Designing a minibinder for a MarR family regulator

Target, a DNA-binding MarR family transcriptional regulator from Micrococcaceae: MSDLKLSVDSWESFFRAQVRVLQRLQRDPVFKKISIREYDVLYTLSNCPSGWVRLNELNRNVLLTQPSMSRLVERLEARGLIQRRAAEEDRRGVEIGLTQAGRELQKTIGREHAQDIHCLFSSSLSEQEMRELIRLSNKLEATANGTD

Starting binder, 69 residues: SLSEVKFAAKDPEGIERVAYVLQFIYLNYVDDDDPEDIEEMNKLFDEILESVNLDLLIEFYEKIMEKLQ

In silico complex, binder last:
């Protein structure tokens, strides 16, 4: 079955799985205090080598689509989890970084979230299947990005 | 549009297909920060898949469109 139907079925299966897995993960109790999208921002900032990132760069590096990064950043700042500063080379530019509270919350939620992902994936997939999923997903991503 | 939803959702498979597209839109493009509303939306999606009910699908569509405004 290497026909048009197989290709379309593969796409639809991939799409449906992504929708359900994301729905399941965002419903985890760990995300009652902050949402999975807010966590994604904290996680992305925790991996930033300089500790500070421009807003548009942050938007490019998060895992999940952010409907309104500006509103999300405002909420996180209001909660004391992130902070802003003026960019050194462009005083009109703004950089975003974690506060100590944001760093601590990221670690606390991150440990539980990683365990929840592990439980979900390992209950459904073998180790070999997870390795294959990574390989296939990377292959599709490279093609979709249209790398030069 | 509502008419495109009704056209695409002529049968149970169409209803399911549209529901997944709508859930994708909700999860990725709606900035909903109310935990009770989020749970209500997720339950509605689950209910649509269980019942394959067009009226529930239309309700889901309308709620999502309202939230995108």
């Amino acid at each position: 079955m290497s026909d048009l139907k197989l290709s379309v079925d593969s796409w639809e299966s991939f799409f449906r799985a992504q929708v359900r897995v994301l729905q399941r993960l965002q419903r985890d109790p760990v995300f009652k205090k902050i949402s999975i999208r807010e966590y994604d921002v904290l996680y992305t900032l925790s991996n930033c080598p300089s500790g500070w990132v421009r807003l548009n760069e942050l938007n490019r590096n998060v895992l999940l689509t952010q409907p309104s990064m500006s509103r999300l950043v405002e909420r996180l700042e209001a909660r004391g989890l992130i902070q802003r500063r003026a960019a050194e080379e462009d005083r009109r530019g703004v950089e975003i970084g974690l506060t100590q509270a944001g760093r601590e919350l990221q670690k606390t939620i991150g440990r539980e979230h990683a365990q929840d992902i592990h439980c979900l994936f390992s209950s459904s997939l073998s180790e070999q299947e997870m390795r294959e999923l990574i390989r296939l997903s990377n292959k599709l991503e490279a093609t979709a990005n249209g790398t030069d | 549009s509502l008419s495109e939803v009704k056209f695409a959702a002529k049968d149970p498979e169409g209803i399911e297909r549209v529901a997944y597209v709508l859930q994708f839109i909700y999860l990725n493009y709606v900035d909903d920060d109310d935990p009770e509303d989020i749970e209500e939306m997720n339950k509605l999606f689950d209910e649509i898949l269980e019942s394959v009910n067009l009226d529930l699908l239309i309700e889901f569509y309308e709620k999502i469109m309202e939230k995108l405004q």

The site is largely helical and rich in arginine. On binder helix 2, Y20, Q23, F24 and L27 cover the target stretch from F15 to Q23. Acidic residues on binder helix 3 pair with target R20 and R27, while the connecting loop reaches target P67, R71 and R75.

Every structure and binding outcome here is predicted; none is measured. Each round makes one or more swaps in the parent sequence, the best binder so far, and is judged against it.

1. Should F24->L + Y29->V be considered a downgrade from the parent sequence? Result: Yes, a large predicted downgrade. In the parent, binder F24 rests against target F15 and V19, and binder Y29 against target T65. The variant cannot be placed reliably, so its contacts are unknown. Lost aromatic surface may be the cause, but this round cannot separate the swaps. Both are dropped.

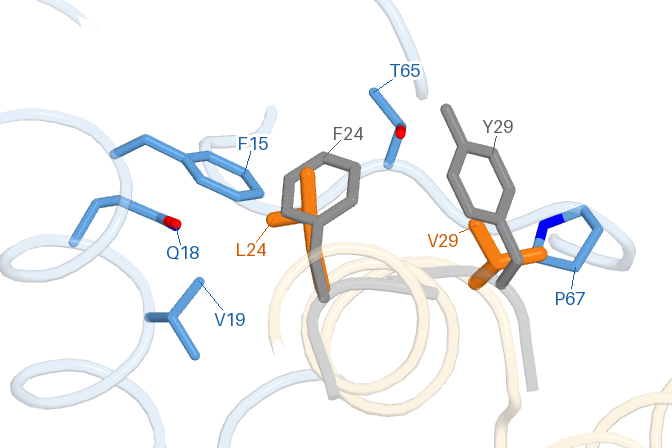
F24->L + Y29->V near target F15, V19 and T65, with old side chains in gray, new ones in orange and target residues in blue. Each close-up shows one of several predicted models, with close polar atoms joined by dashes; some don't hold up in repeat predictions, and the text doesn't count them.

2. Consider R17->F + N28->K. Does it raise, lower or preserve binding? Result: It sharply lowers predicted binding, and the parent stays. Binder R17 forms a salt bridge with target E12, and binder N28 hydrogen-bonds to target R37; the variant has no dependable pose. Phenylalanine cannot keep the bridge, and lysine may be repelled by the arginine, so either swap could be responsible.

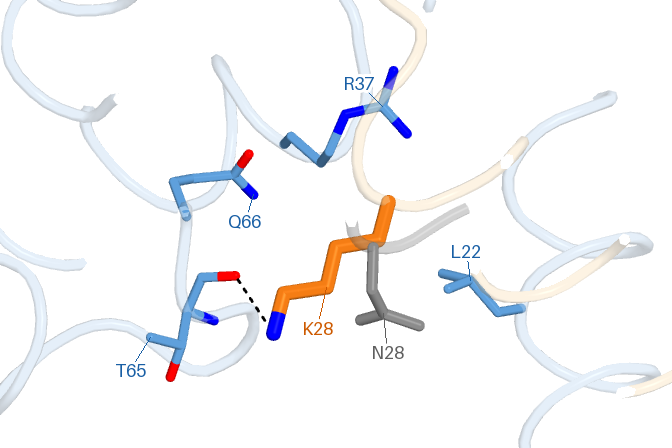
N28->K with target L22, R37, T65 and Q66.

3. Is D33->A harmful or helpful to the complex? Result: Very harmful in the prediction, so it is discarded. Binder D33 sits in the loop and only grazes target R75, yet with alanine no convincing complex emerges. So slight a contact does not explain so large a loss.

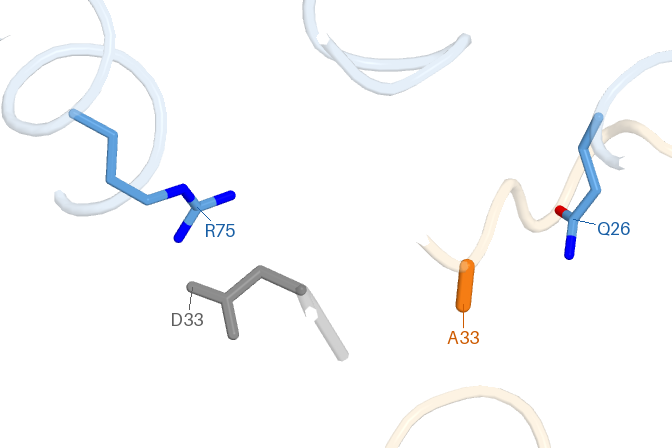
D33->A, overlaid on the parent's pose, with target Q26 and R75.

4. Does Y29->F make the binder stick better? Result: No, predicted binding stays roughly where it is. Either ring at this helix 2 position lies against target T65, which suggests that the tyrosine hydroxyl adds little. The parent keeps Y29.

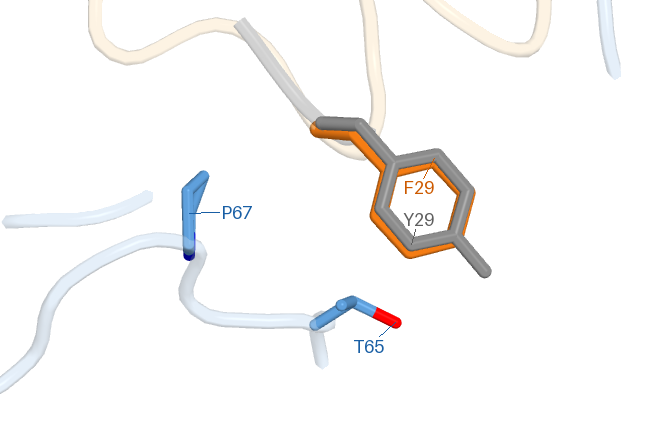
Y29->F with target T65 and P67.

5. Is Q23->L + Y29->V likely to strengthen binding? Result: No, it is predicted to be neutral and is not kept. Binder L23 retains the contact with target V19 and adds target Q23, which binder F45 stops touching. Binder V29 leaves target T65 and just brushes target P67. Since valine is tolerated here, F24->L becomes the likelier cause of the loss in round 1.

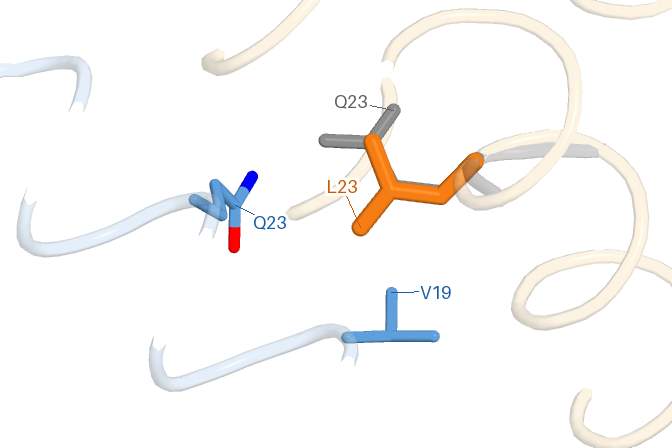
Q23->L with target V19 and Q23.

6. Is Y20->T a downgrade from the parent sequence? Result: Yes, a predicted downgrade, so tyrosine stays. Binder Y20 lies across target R16, V19 and R20. Threonine touches target F15, R16 and V19 but misses R20. The salt bridge from binder E16 to target R16 also goes, as does the packing of binder N42 against target Q23. A broad ring probably covers the arginines' long side chains better.

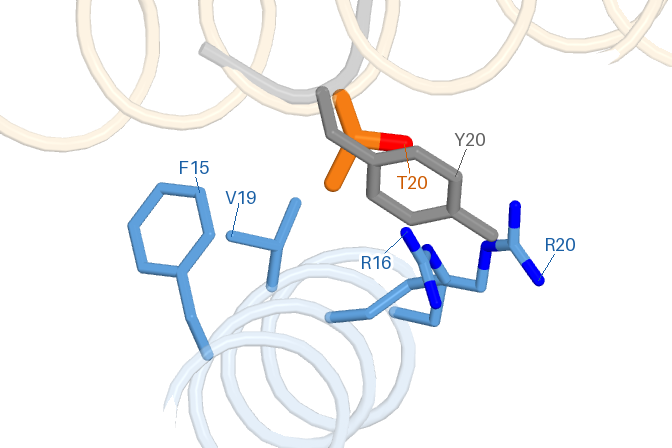
Y20->T with target F15, R16, V19 and R20.

7. Consider Y20->R. Does it raise, lower or preserve binding? Result: It greatly lowers predicted binding and is rejected. The variant has no trustworthy placement to inspect. A reasonable inference is that positive charge is unwelcome where the binder's ring meets target R16 and R20, and that length cannot replace a flat packing surface.

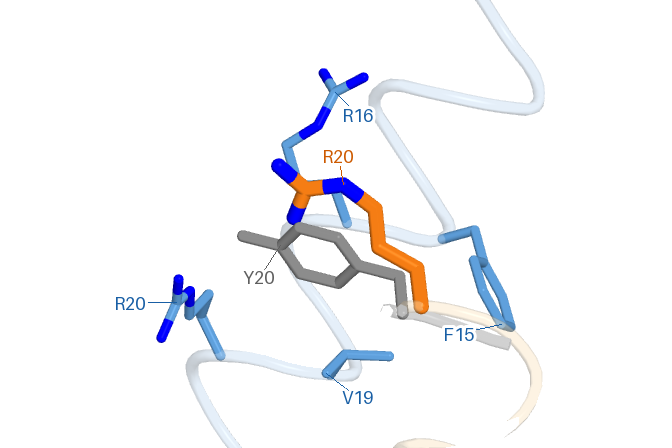
Y20->R with target F15, R16, V19 and R20.

8. Is V30->I + D31->L harmful or helpful? Result: Neither; the prediction is roughly neutral, and the parent stands. In the loop, binder position 30 trades a faint contact with target P67 for one with R37. Binder D31 touches target P67 and forms salt bridges with R71 and R75, whereas leucine simply leans on R75. Binder Y29 picks up target P67, so new packing may offset the lost charge pairing.

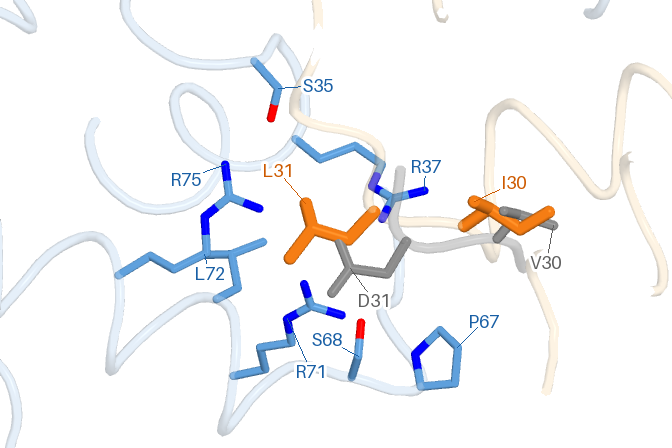
V30->I + D31->L with target R37, P67, R71 and R75.

9. Does P35->W make the binder stick better? Result: Yes, it improves predicted binding. Binder P35, in helix 3, has no lasting contact with the target. Tryptophan reaches target R27, P29, F31 and K32, and probably helps by extending the interface over their rings and hydrocarbon segments. W35 joins the parent sequence.

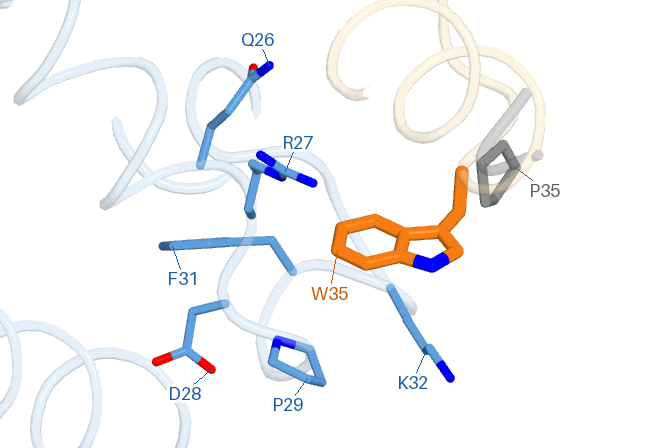
P35->W with target R27, P29, F31 and K32.

10. Is E13->R + V21->R likely to strengthen binding? Result: No, the computed effect is about neutral, and neither swap is kept. On binder helix 2, position 13 has no stable target contact before or after, and position 21 only skims target F15 either way. Both seem peripheral enough to tolerate the added positive charge.

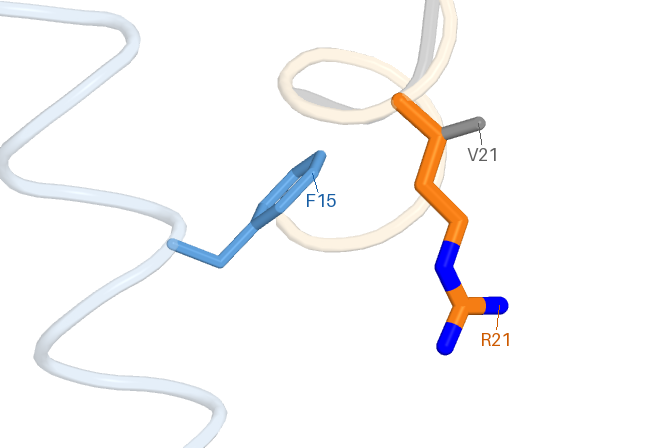
V21->R with target F15.

11. Should L27->Q be considered a downgrade? Result: No, a predicted upgrade, and it is carried forward. Binder L27 sits against target L22 and Q23. Glutamine sits against target V19 and L22, keeps the bond from its own backbone to target R37, and hydrogen-bonds to the backbone of target V19. Further hydrogen bonds appear from binder N28 to target T65 and from binder W35 to the target backbone at R27 and D28, though binder D33 loses the salt bridge it has by now with target R75. The amide may seat the helix more precisely than leucine can.

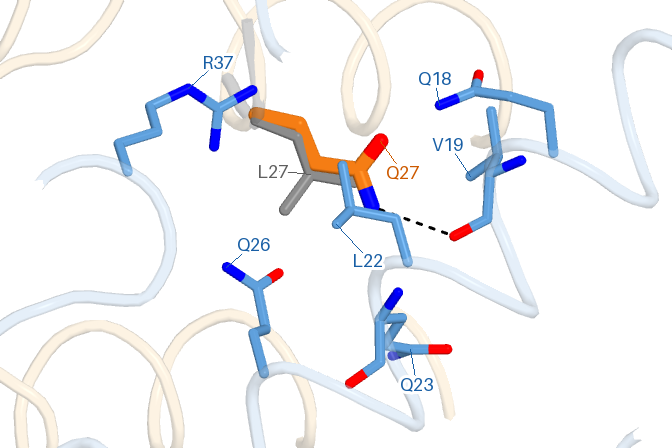
L27->Q with target V19, L22, Q23 and R37.

12. Consider S1->G + Q23->M. Does it raise, lower or preserve binding? Result: It raises predicted binding, and both swaps enter the parent sequence. Binder position 1 has no persistent target contact in either form. At binder position 23, methionine keeps the contact with target V19 and adds target Q23. That flexible, nonpolar packing is a plausible explanation, although neither swap is tested alone.

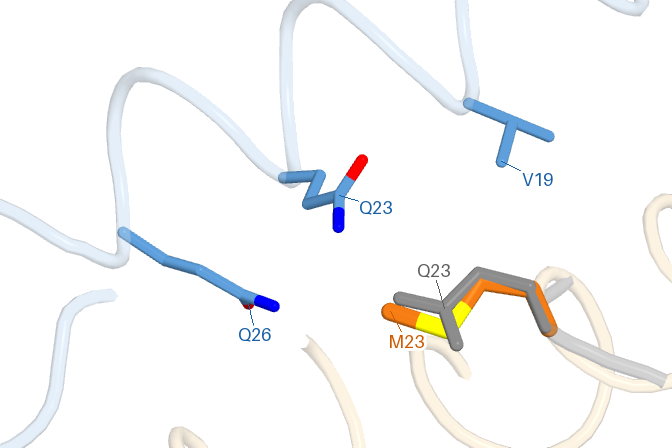
Q23->M with target V19, Q23 and Q26.

13. Is Y20->A harmful or helpful to the complex? Result: Severely harmful, as modelled, so Y20 remains. Alanine touches target F15 and R16 but gives up the ring's contacts with target V19 and R20. Farther away, binder W35 loses its hydrogen bonds to the target backbone. Together with threonine and arginine, this suggests that the tyrosine helps position the whole binder.

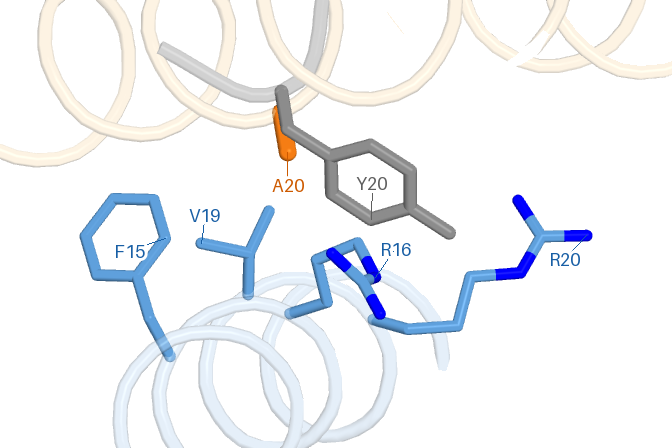
Y20->A with target F15, R16, V19 and R20.

14. Does N42->S + L57->V make the binder stick better? Result: No, predicted binding hardly moves, and the parent is unchanged. On binder helix 3, serine keeps asparagine's contacts with target Q23 and R27 but loses the hydrogen bond to target Q26. Binder position 57, in helix 4, stays out of the interface, while binder D32 gains a salt bridge with target R75. These shifts may be minor or may cancel.

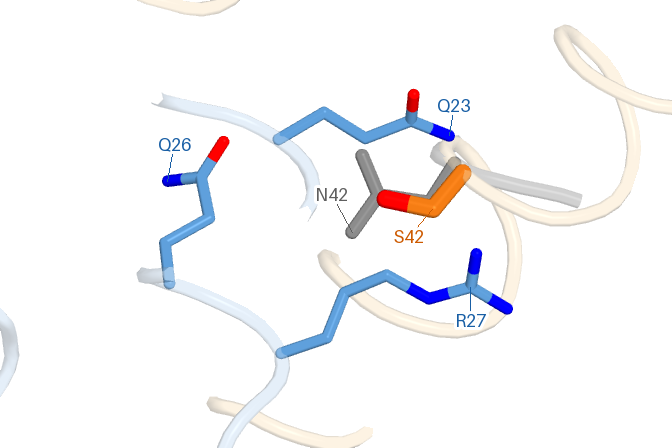
N42->S with target Q23, Q26 and R27.

15. Is V21->Y + K43->D likely to strengthen binding? Result: No, it is predicted to weaken it and is set aside. Marginal contacts become firmer: binder Y21 meets target F15, and binder D43 forms a salt bridge with target R27. However, binder W35 loses its hydrogen bond to that arginine's backbone. The new contacts may disturb a better arrangement, though which swap does so is unclear.

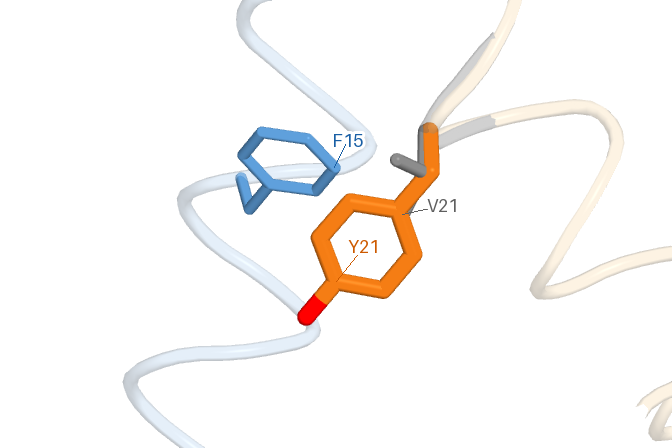
V21->Y with target F15.

16. Is N42->S alone a downgrade from the parent sequence? Result: No, essentially a lateral move in the prediction. Serine again lacks the bond to target Q26, but stays against target Q23 and R27 and hydrogen-bonds to them through its side chain. Either small polar residue appears to serve, and the parent keeps N42.

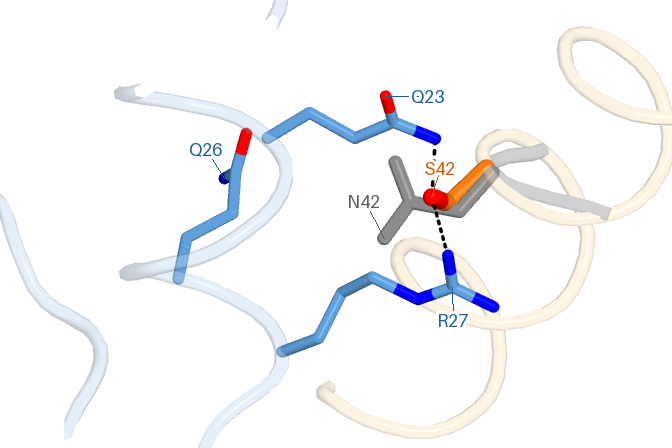
N42->S beside target Q23, Q26 and R27.

17. Consider D32->E + E39->K. Does it raise, lower or preserve binding? Result: It lowers predicted binding, so both are dropped. Binder position 32 loses its light touch on target R75. Lysine at binder position 39 gives up the salt bridge to target R27, which also loses its backbone bond to binder W35 and its packing with binder N42. The charge reversal is the likelier cause, but it is not isolated.

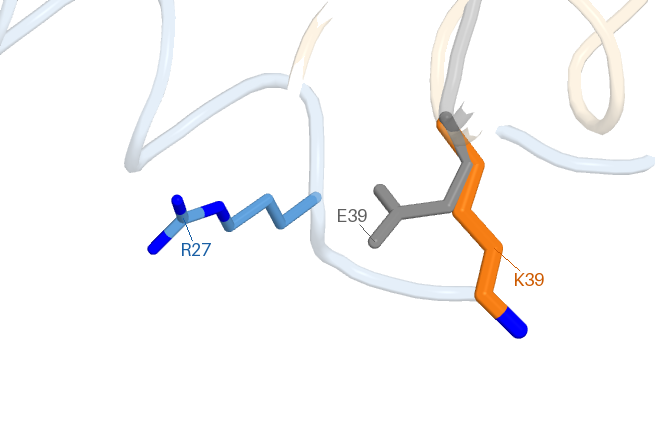
E39->K with target R27.

18. Is D31->I + W35->D harmful or helpful? Result: Strongly harmful to the predicted complex, and neither swap is kept. Of the target patch that binder W35 covers, aspartate touches only K32, and the backbone hydrogen bonds vanish. Binder I31 only skims target P67, S68 and R75, where D31 holds P67 and R75, and binder N28 shifts from target T65 to R37. Since the binder tolerates losing D31 in round 8, the missing tryptophan probably matters more.

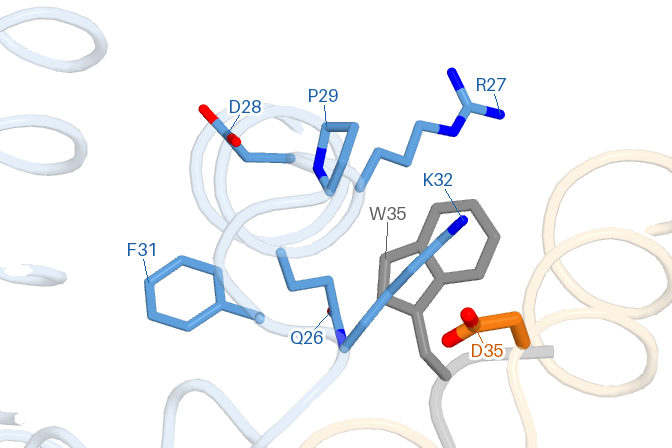
W35->D with target R27, D28, P29, F31 and K32.

The best design comes from round 12. It carries S1->G + Q23->M + L27->Q + P35->W and is predicted to bind far better than the start, with a confidently modelled interface.

Final binder: GLSEVKFAAKDPEGIERVAYVLMFIYQNYVDDDDWEDIEEMNKLFDEILESVNLDLLIEFYEKIMEKLQ

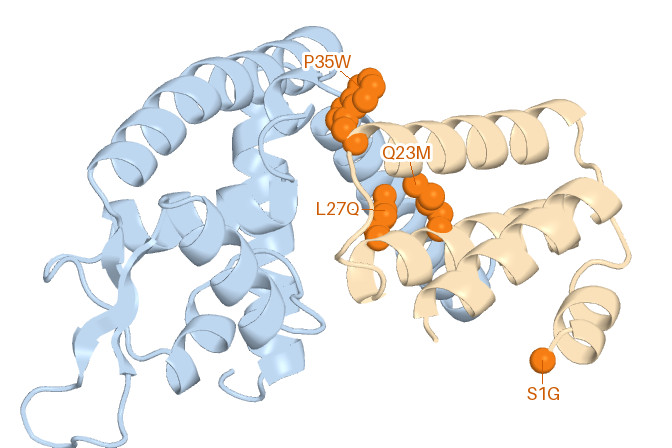
The whole final complex, with the target in pale blue, the binder in pale orange and side chains that differ from the start as orange spheres.

On binder helix 2, the predictions favor a broad aromatic ring at position 20, against target R16, V19 and R20, and glutamine at 27 to combine packing with a hydrogen bond to the target backbone. Paired swaps also point, less firmly, to phenylalanine at binder position 24 and methionine at 23, both around target V19.

On binder helix 3, they favor tryptophan at 35 for the target patch of R27, P29, F31 and K32, and accept asparagine or serine at 42. Acids at binder positions 16, 39 and 46 complement the target's arginines, though 16 and 46 are untested. The predictions argue against small or positive side chains at binder position 20, against alanine at 33, and probably against lysine at 39 or aspartate at 35. Extra contacts deserve caution when they cost binder W35 its hydrogen bonding to the target backbone.